# A nanobody against a FeoA-like domain

The target is a ferrous iron transporter FeoA-like domain-containing protein. Its binding site spans short strands and adjoining loops, mixing nonpolar patches with charged side chains. All structures and outcomes here are computed, and none has been tested experimentally.

Target sequence: MLSRSSDAVPLPLTDPSRPVVCVKVVAGHRLRQRLADLGIVPGTELNVVRPHAPGGPLVVEVRGSRLALGQGMAHGILVVPADTDGS

Starting nanobody: QVQLVESGGGLVQAEGSLRLSCLVSGDDISEYLMGWYRQAPGKQREFVARISVDGEAKYADSVRGRFTISKDNSKKTLYLQMGSLQPEDTAVYYCRLMDERNYWGQGTQVTVSS

Here is the predicted structure of the unmutated complex.
């Protein structure tokens, strides 16, 4: 059997040591639009920057900028590991 | 149901070109991340290219500058233009449509002879 294909997981559940790519935003219309305005759409690469406190906002790096995402917002961002070449 | 059908594969000499197509039925494709993957005999499936919803493309280093991914939302078709083909590009090429579920095509064989 081929290796298991990557299952998408919510962004807060990922290993911050590796970049991930967004495959879906599970959110209502208003929140999806807000995330899109911040540059987060299917295909966007993100890096999780280590958060400083449990329950606090998740900090991610997108296109060289850091964004603070609330936990509910972050859980709506489904991601898979970025592909092997690191780009 | 969403179905993905690849076409355009074949036998080509080294330095040749091919264009692969992936036709999607059963859904609109404008809101999905899509990509191409390939699997050579005895190897694991590997990433080739992906294209974001806003049109940004990413490529594996091994194909950068030789392959071009594109998507035509109105035709529900993903493309891979492959140029400067080499024997190591020989593989089955798979189209992928990504969301929380995993949609793959059945694959199209590309064989590059030296």
């Amino acid at each position: 059997m081929l290796s298991r294909s990557s299952d998408a997981v919510p962004l807060p559940l990922t290993d911050p040591s590796r970049p991930v790519v967004c495959v879906k935003v599970v959110a209502g219309h208003r929140l999806r639009q807000r995330l899109a305005d911040l540059g987060i759409v299917p295909g966007t690469e993100l890096n999780v920057v280590r958060p400083h406190a449990p329950g606090g906002p998740l900090v991610v790096e997108v296109r060289g900028s850091r964004l603070a995402l609330g936990q509910g917002m972050a859980h709506g961002i489904l991601v898979v590991p970025a592909d092997t070449d690191g780009s | 149901q969403v179905q993905l059908v690849e076409s355009g594969g074949g036998l080509v000499q080294a330095e040749g070109s091919l264009r692969l197509s992936c036709l999607v039925s059963g859904d609109d494709i404008s809101e999905y991340l899509m990509g191409w993957y390939r699997q050579a005999p005895g190897k694991q499936r590997e990433f080739v290219a992906r294209i974001s919803v806003d049109g940004e493309a990413k490529y594996a280093d091994s194909v950068r500058g030789r392959f071009t991914i594109s998507k035509d939302n109105s035709k529900k078709t993903l493309y891979l233009q492959m140029g400067s083909l080499q024997p190591e590009d020989t593989a089955v090429y798979y189209c992928r449509l990504m969301d929380e579920r995993n949609y793959w095509g059945q694959g199209t064989q590309v064989t590059v002879s030296s």

Residues are numbered sequentially along each chain, without an antibody numbering scheme. The starting nanobody lays CDR1 and CDR2 against the target's Pro42 and Gly43, with salt bridges around them, while CDR3 reaches the target's Lys24 and Ser5. It serves as the current lead until a design surpasses it.

## Lysine in place of Arg50

The binder's Arg50, in CDR2, only grazes the target's Val21 and Glu45. With lysine there, predicted binding is greatly reduced, and no reliable pose emerges. The charge is conserved, so arginine's reach or its broad hydrogen-bonding group may matter, though its faint contacts do not explain the loss.

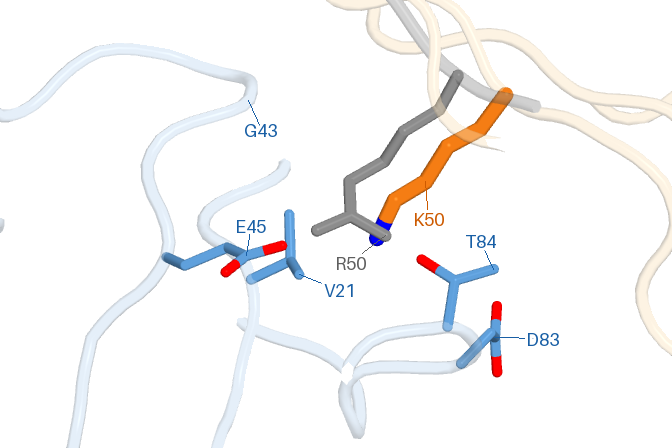
Lysine in place of Arg50 near Val21, Gly43 and Glu45, with the old side chain gray, the new one orange and target residues blue. Dashes in these pictures mark polar contacts in a single prediction; some don't hold up in repeat predictions, and the text doesn't count them.

## Methionine in place of Val53, tryptophan in place of Asp99

Val53 in CDR2 rests on the target's Pro42 and shares a backbone hydrogen bond with it; Asp99 in CDR3 brushes the target's Ala8, Val23 and Lys24. The model finds this design far less likely to bind and cannot place it with confidence. Either larger side chain could crowd the interface.

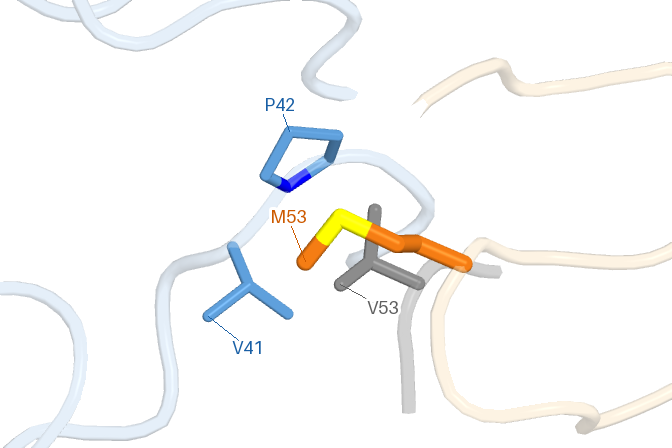
Methionine in place of Val53, beside the target's Val41 and Pro42.

## Phenylalanine in place of Glu100

Glu100 in CDR3 lies against the target's Lys24 and forms a salt bridge with it. Predicted binding falls sharply, leaving no dependable pose. The mutation removes a charge pair and adds a rigid ring, and either could be costly.

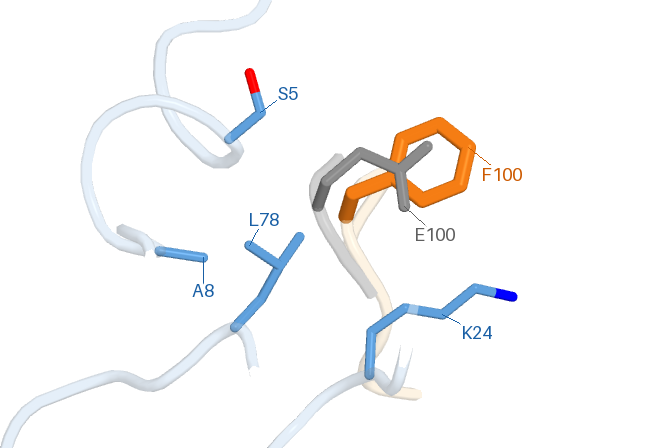
Phenylalanine in place of Glu100, near the target's Ala8, Lys24 and Leu78.

## Glutamine in place of Leu33, serine in place of Asp99, tyrosine in place of Asn102

Leu33 in CDR1 covers the target's Pro42 and Gly43, Asp99 has only glancing contacts, and Asn102 in CDR3 hydrogen-bonds to the target's Ser5. The design is much less likely to bind, by the model, and its placement is uncertain. A polar amide may suit the proline surface poorly, but the mutations cannot be judged separately.

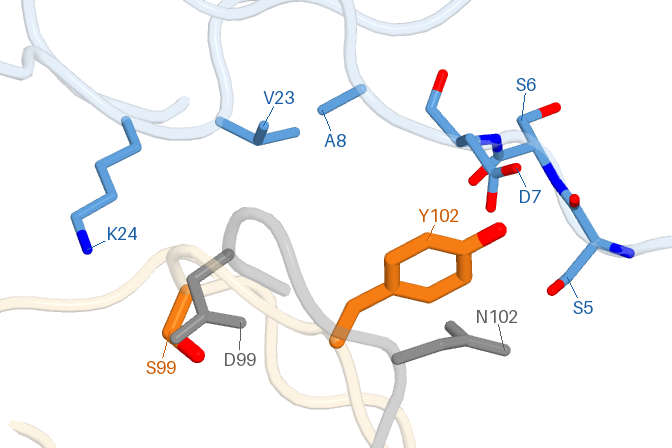
Tyrosine in place of Asn102 and serine in place of Asp99, overlaid on the earlier pose near the target's Ser5, Val23 and Lys24.

## Arginine in place of Ser52

Ser52 in CDR2 sits against the target's Gly43. Arginine brings a large drop in predicted binding, with no trustworthy pose. Glycine lets a partner approach the backbone closely, probably leaving too little room for a long, charged side chain.

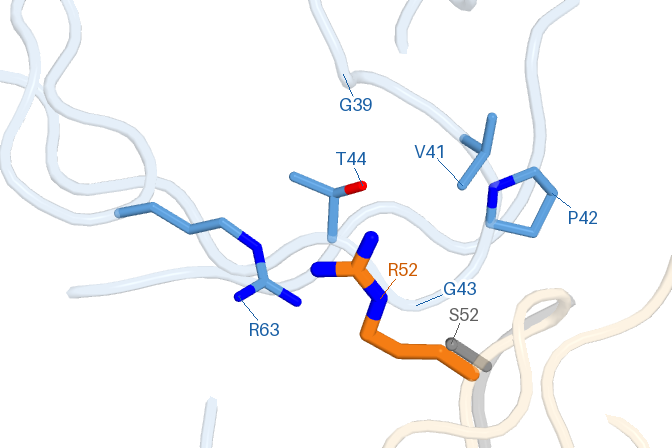
Arginine in place of Ser52, near the target's Gly43, Thr44 and Arg63.

## Threonine in place of Val53, arginine in place of Glu100

Val53 holds the target's Pro42, and Glu100 pairs with the target's Lys24. Predicted binding is improved, and this design becomes the current lead. The pose shifts: Thr53, similar in shape to valine, keeps the packing and backbone bond, while Arg100 lies against the target's Leu78. The original salt bridge at 100 is thus dispensable here. Arginine's flexible hydrocarbon stem may suit leucine, although the credit could belong to either mutation.

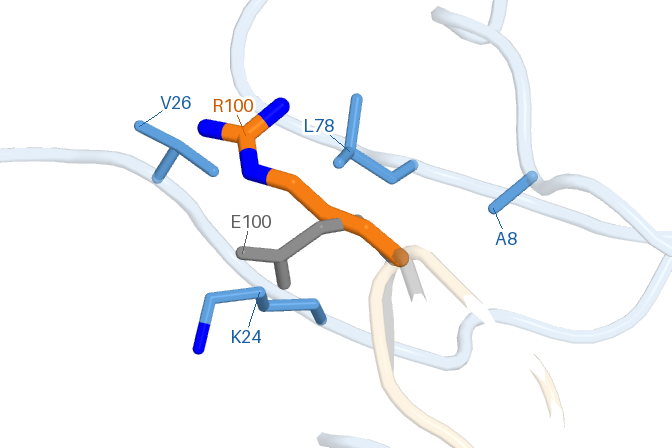
Arginine in place of Glu100, near the target's Lys24, Val26 and Leu78.

## Tyrosine in place of Leu33, glutamate in place of Asp54, tryptophan in place of Arg100

Leu33 meets the target's Pro42 and Gly43, Asp54 in CDR2 its Val41, and Arg100 its Leu78. By the model, binding becomes far less likely, and no convincing pose is found. Every replacement adds bulk or length; tryptophan may share phenylalanine's difficulty at 100, but it is not tested alone.

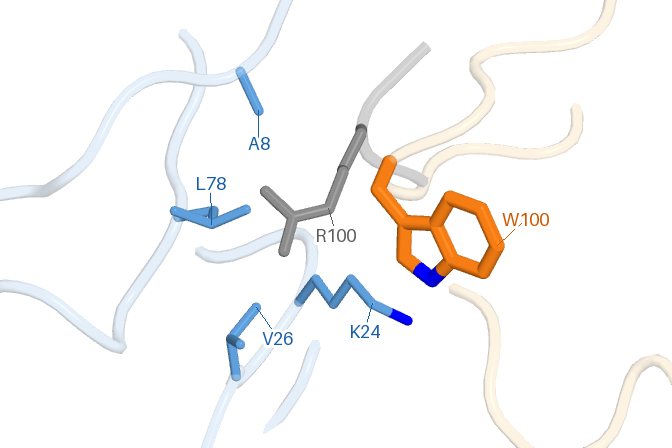
Tryptophan in place of Arg100, overlaid on the earlier pose near the target's Lys24 and Leu78.

## Tyrosine in place of Glu31, serine in place of Leu33, valine in place of Ser52

Glu31 in CDR1 now skims the target's Pro42, while Leu33 and Ser52 both lean on its Gly43. Predicted binding is severely reduced, and the complex is poorly defined. A branched valine might crowd the glycine, or a polar serine might fit badly against the proline.

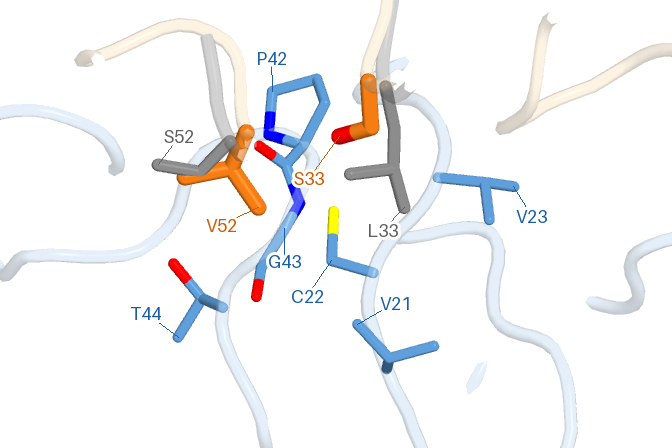
Serine in place of Leu33 and valine in place of Ser52, overlaid on the earlier pose near the target's Pro42 and Gly43.

## Isoleucine in place of Asp54

Asp54 rests against the target's Val41. Predicted binding is essentially unchanged, so the current lead keeps aspartate. Isoleucine makes the same contact, suggesting that this position needs no charge and gains little from extra hydrophobicity.

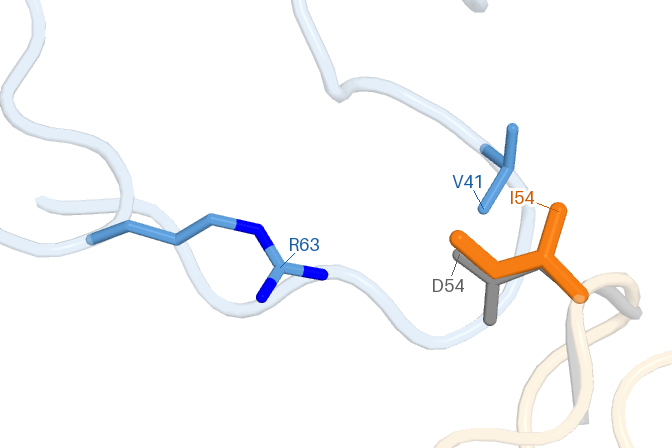
Isoleucine in place of Asp54, beside the target's Val41 and Arg63.

## Arginine in place of Glu31, serine in place of Arg96

Glu31 scarcely reaches the target's Pro42, and Arg96 in CDR3 has no lasting contact with the target. The model rates this design far less likely to bind and settles on no pose. The contacts offer no explanation; altered charge or lost support for CDR3 are possibilities.

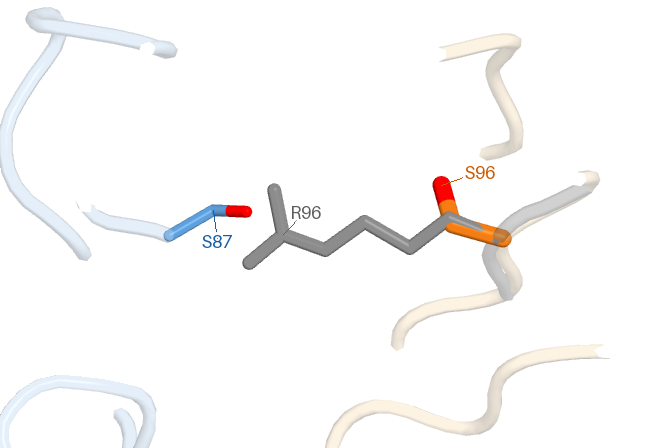
Serine in place of Arg96, overlaid on the earlier pose with the target's Ser87.

## Asparagine in place of Asp99, tyrosine in place of both Arg101 and Asn102

In the current lead, Asp99 forms a salt bridge with the target's Lys24, Arg101 has no steady partner, and Asn102 hydrogen-bonds to the target's Ser6. Predicted binding is reduced. In a shifted pose, the tyrosines lie along the target's Arg4 to Ser6, and new backbone hydrogen bonds form with that stretch. However, Asn99 loses the salt bridge and Leu33 slips off the target's Pro42. Added contacts with this probably flexible tail seem a poor trade for those anchors.

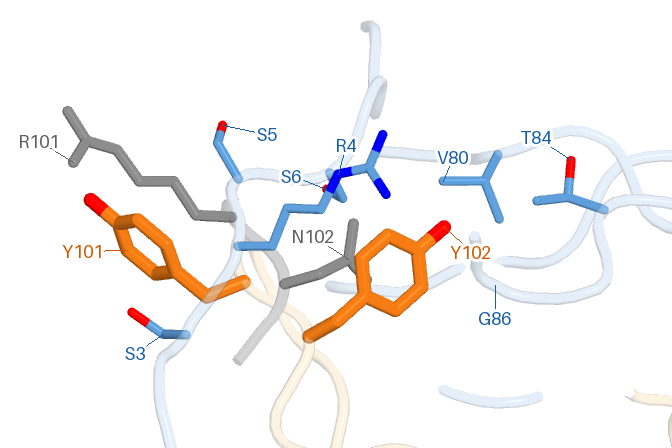
Tyrosine in place of both Arg101 and Asn102, near the target's Arg4, Ser5 and Ser6.

## Alanine in place of Ser52, isoleucine in place of Arg100, serine in place of Asn102

Ser52 touches the target's Gly43, Arg100 its Leu78 and Asn102 its Ser6. This design is more likely to bind, by the model, and takes over as the current lead. Ala52 stays on the glycine, and Ser102 retains only slight contact. Ile100 nestles against the target's Lys24 and Leu78 and gains a backbone hydrogen bond to its Ala8. An aliphatic side chain plausibly suits the leucine and the lysine's stem, though no design isolates its contribution.

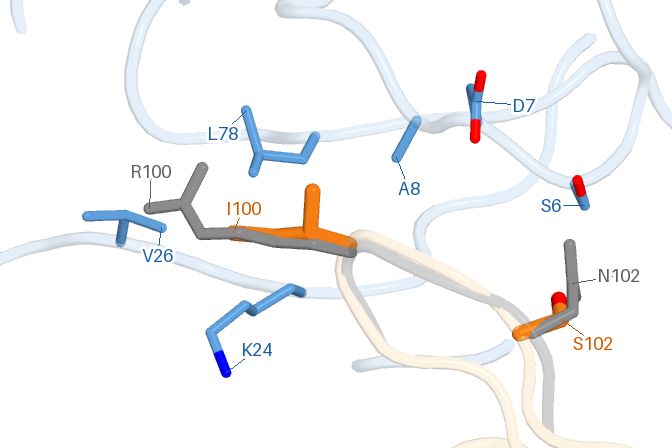
Isoleucine in place of Arg100 and serine in place of Asn102, near the target's Ser6, Ala8, Lys24 and Leu78.

## Phenylalanine in place of Leu33, glycine in place of both Arg101 and Ser102

Leu33 now spans the target's Val21, Pro42 and Gly43; Arg101 brushes its Ser6 and Asp7, and Ser102 its Ser6. Predicted binding drops steeply, with no credible pose. The ring may be too large, or consecutive glycines may leave CDR3 too mobile.

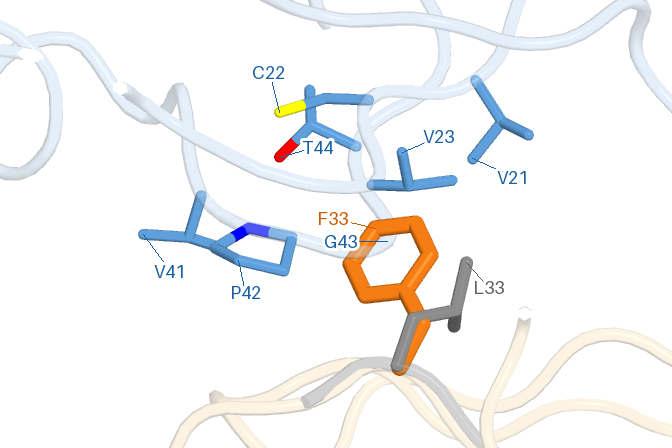
Phenylalanine in place of Leu33, overlaid on the earlier pose near the target's Val21, Pro42 and Gly43.

## Alanine in place of Leu33

Leu33 contacts the target's Val21, Pro42 and Gly43. With alanine, predicted binding is greatly improved, making this the current lead. Ala33 touches only the proline, but the binder's Arg50 now packs against the target's Val21 and hydrogen-bonds to the Gly43 backbone. The binder's Glu56 also settles against the target's Arg63. Leucine apparently occupied space that Arg50 can use better. Serine, also small, fared badly here, perhaps through its polarity or its companion mutations.

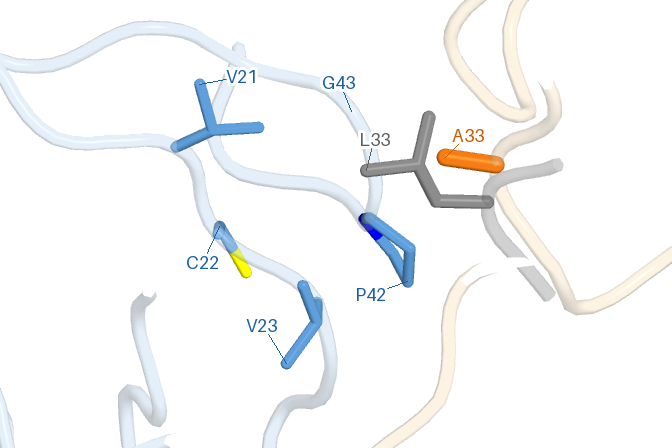
Alanine in place of Leu33, near the target's Val21, Pro42 and Gly43.

## Arginine in place of Ser102

Ser102 makes only a passing contact with the target's Ser5. The model judges the design less likely to bind. Arg102 forms a salt bridge with the target's Asp7 but also approaches its positive Arg4. The pose shifts, Ile100 loses the target's Ala8 and Leu78, and framework Tyr37 loses a hydrogen bond to the target's Asp83. Repulsion and displacement probably outweigh the new charge pair.

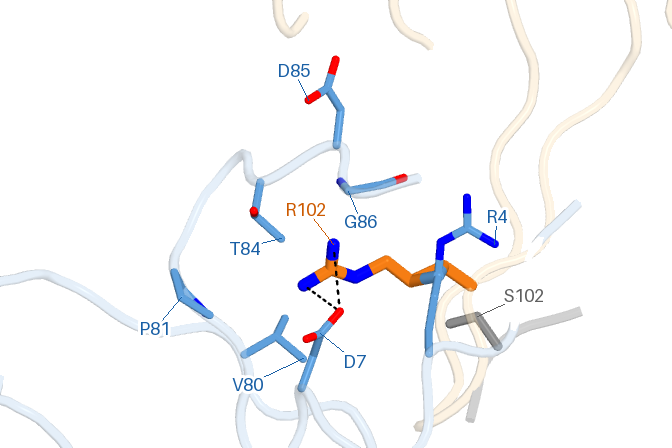
Arginine in place of Ser102, near the target's Arg4 and Asp7.

## Serine in place of Ala52, tyrosine in place of Met98

Ala52 lies on the target's Gly43, and Met98 in CDR3 covers its Val21 and Val23. Predicted binding stays about level, and the current lead stands. Ser52 keeps the glycine contact, Tyr98 packs against Val23 alone, and the binder's Glu56 loses its salt bridge to the target's Arg63. Both positions appear to allow some variation.

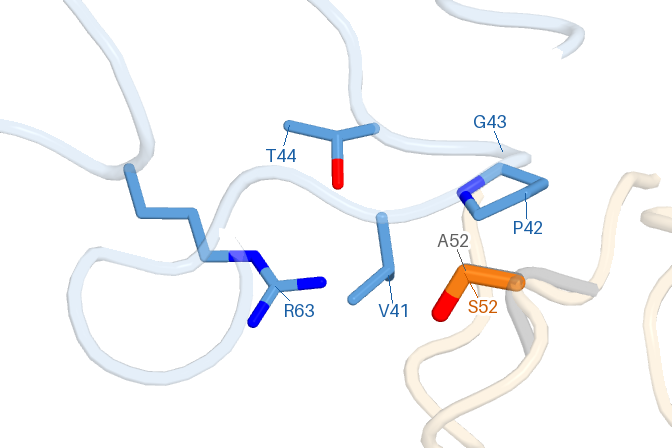
Serine in place of Ala52, near the target's Pro42, Gly43 and Arg63.

## Leucine in place of Ala52, tyrosine in place of Asp99

Ala52 meets the target's Gly43, and Asp99 pairs with its Lys24. Predicted binding is reduced, so neither mutation is kept. Leu52 spreads over the target's Val41, Gly43 and Thr44, while Tyr99 replaces the salt bridge with packing and a hydrogen bond. The binder's Glu56 no longer packs on the target's Arg63, nor Arg101 on its Asp7. Crowding at 52 or the missing charge at 99 could be responsible.

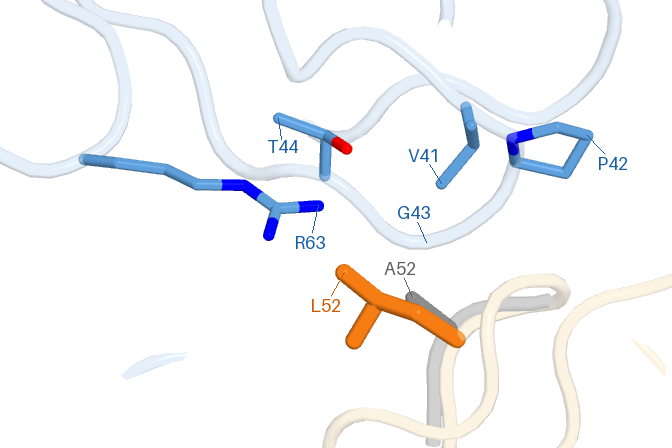
Leucine in place of Ala52, near the target's Val41, Gly43 and Thr44.

## What the predictions favor

The best design carries Ala33, Ala52, Thr53, Ile100 and Ser102. Its predicted binding is greatly improved over the start, and its interface is modelled with confidence.

Final nanobody: QVQLVESGGGLVQAEGSLRLSCLVSGDDISEYAMGWYRQAPGKQREFVARIATDGEAKYADSVRGRFTISKDNSKKTLYLQMGSLQPEDTAVYYCRLMDIRSYWGQGTQVTVSS

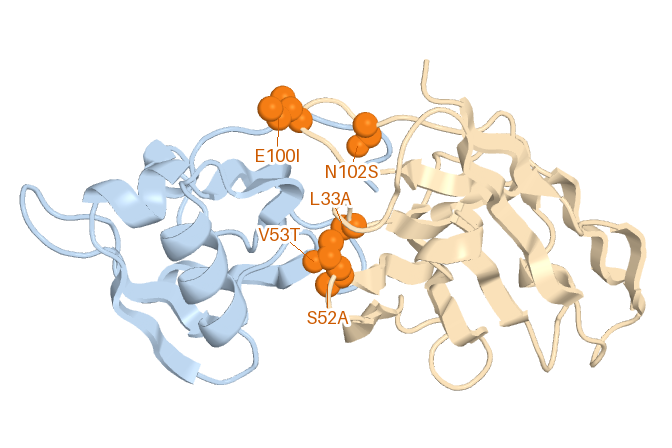
The final complex, with the target pale blue, the binder pale orange and side chains that differ from the start as orange spheres.

Against the target's Pro42 and Gly43, the predictions favor compact binder residues: alanine at 33, alanine or serine at 52, and threonine or valine at 53, whose backbone bonds to the proline. Position 50 favors arginine, which reaches the target's Val21 and Gly43 and forms salt bridges with its Glu45 and Asp83.

In CDR3, the predictions favor Met98 or a tyrosine over the target's Val23, an acidic residue at 99 opposite its Lys24, and aliphatic Ile100 against its Lys24 and Leu78. Complementary charges surround this center: the binder's Asp54 and Glu56 meet the target's Arg63, Lys58 meets its Glu45, and Arg96 its Asp83.

The predictions disfavor lysine at 50, aromatic rings at 100 and arginine at 102 beside the target's Arg4. Bulk at 33 or 52 is also best avoided, since this site appears to reward a close approach to the target's backbone.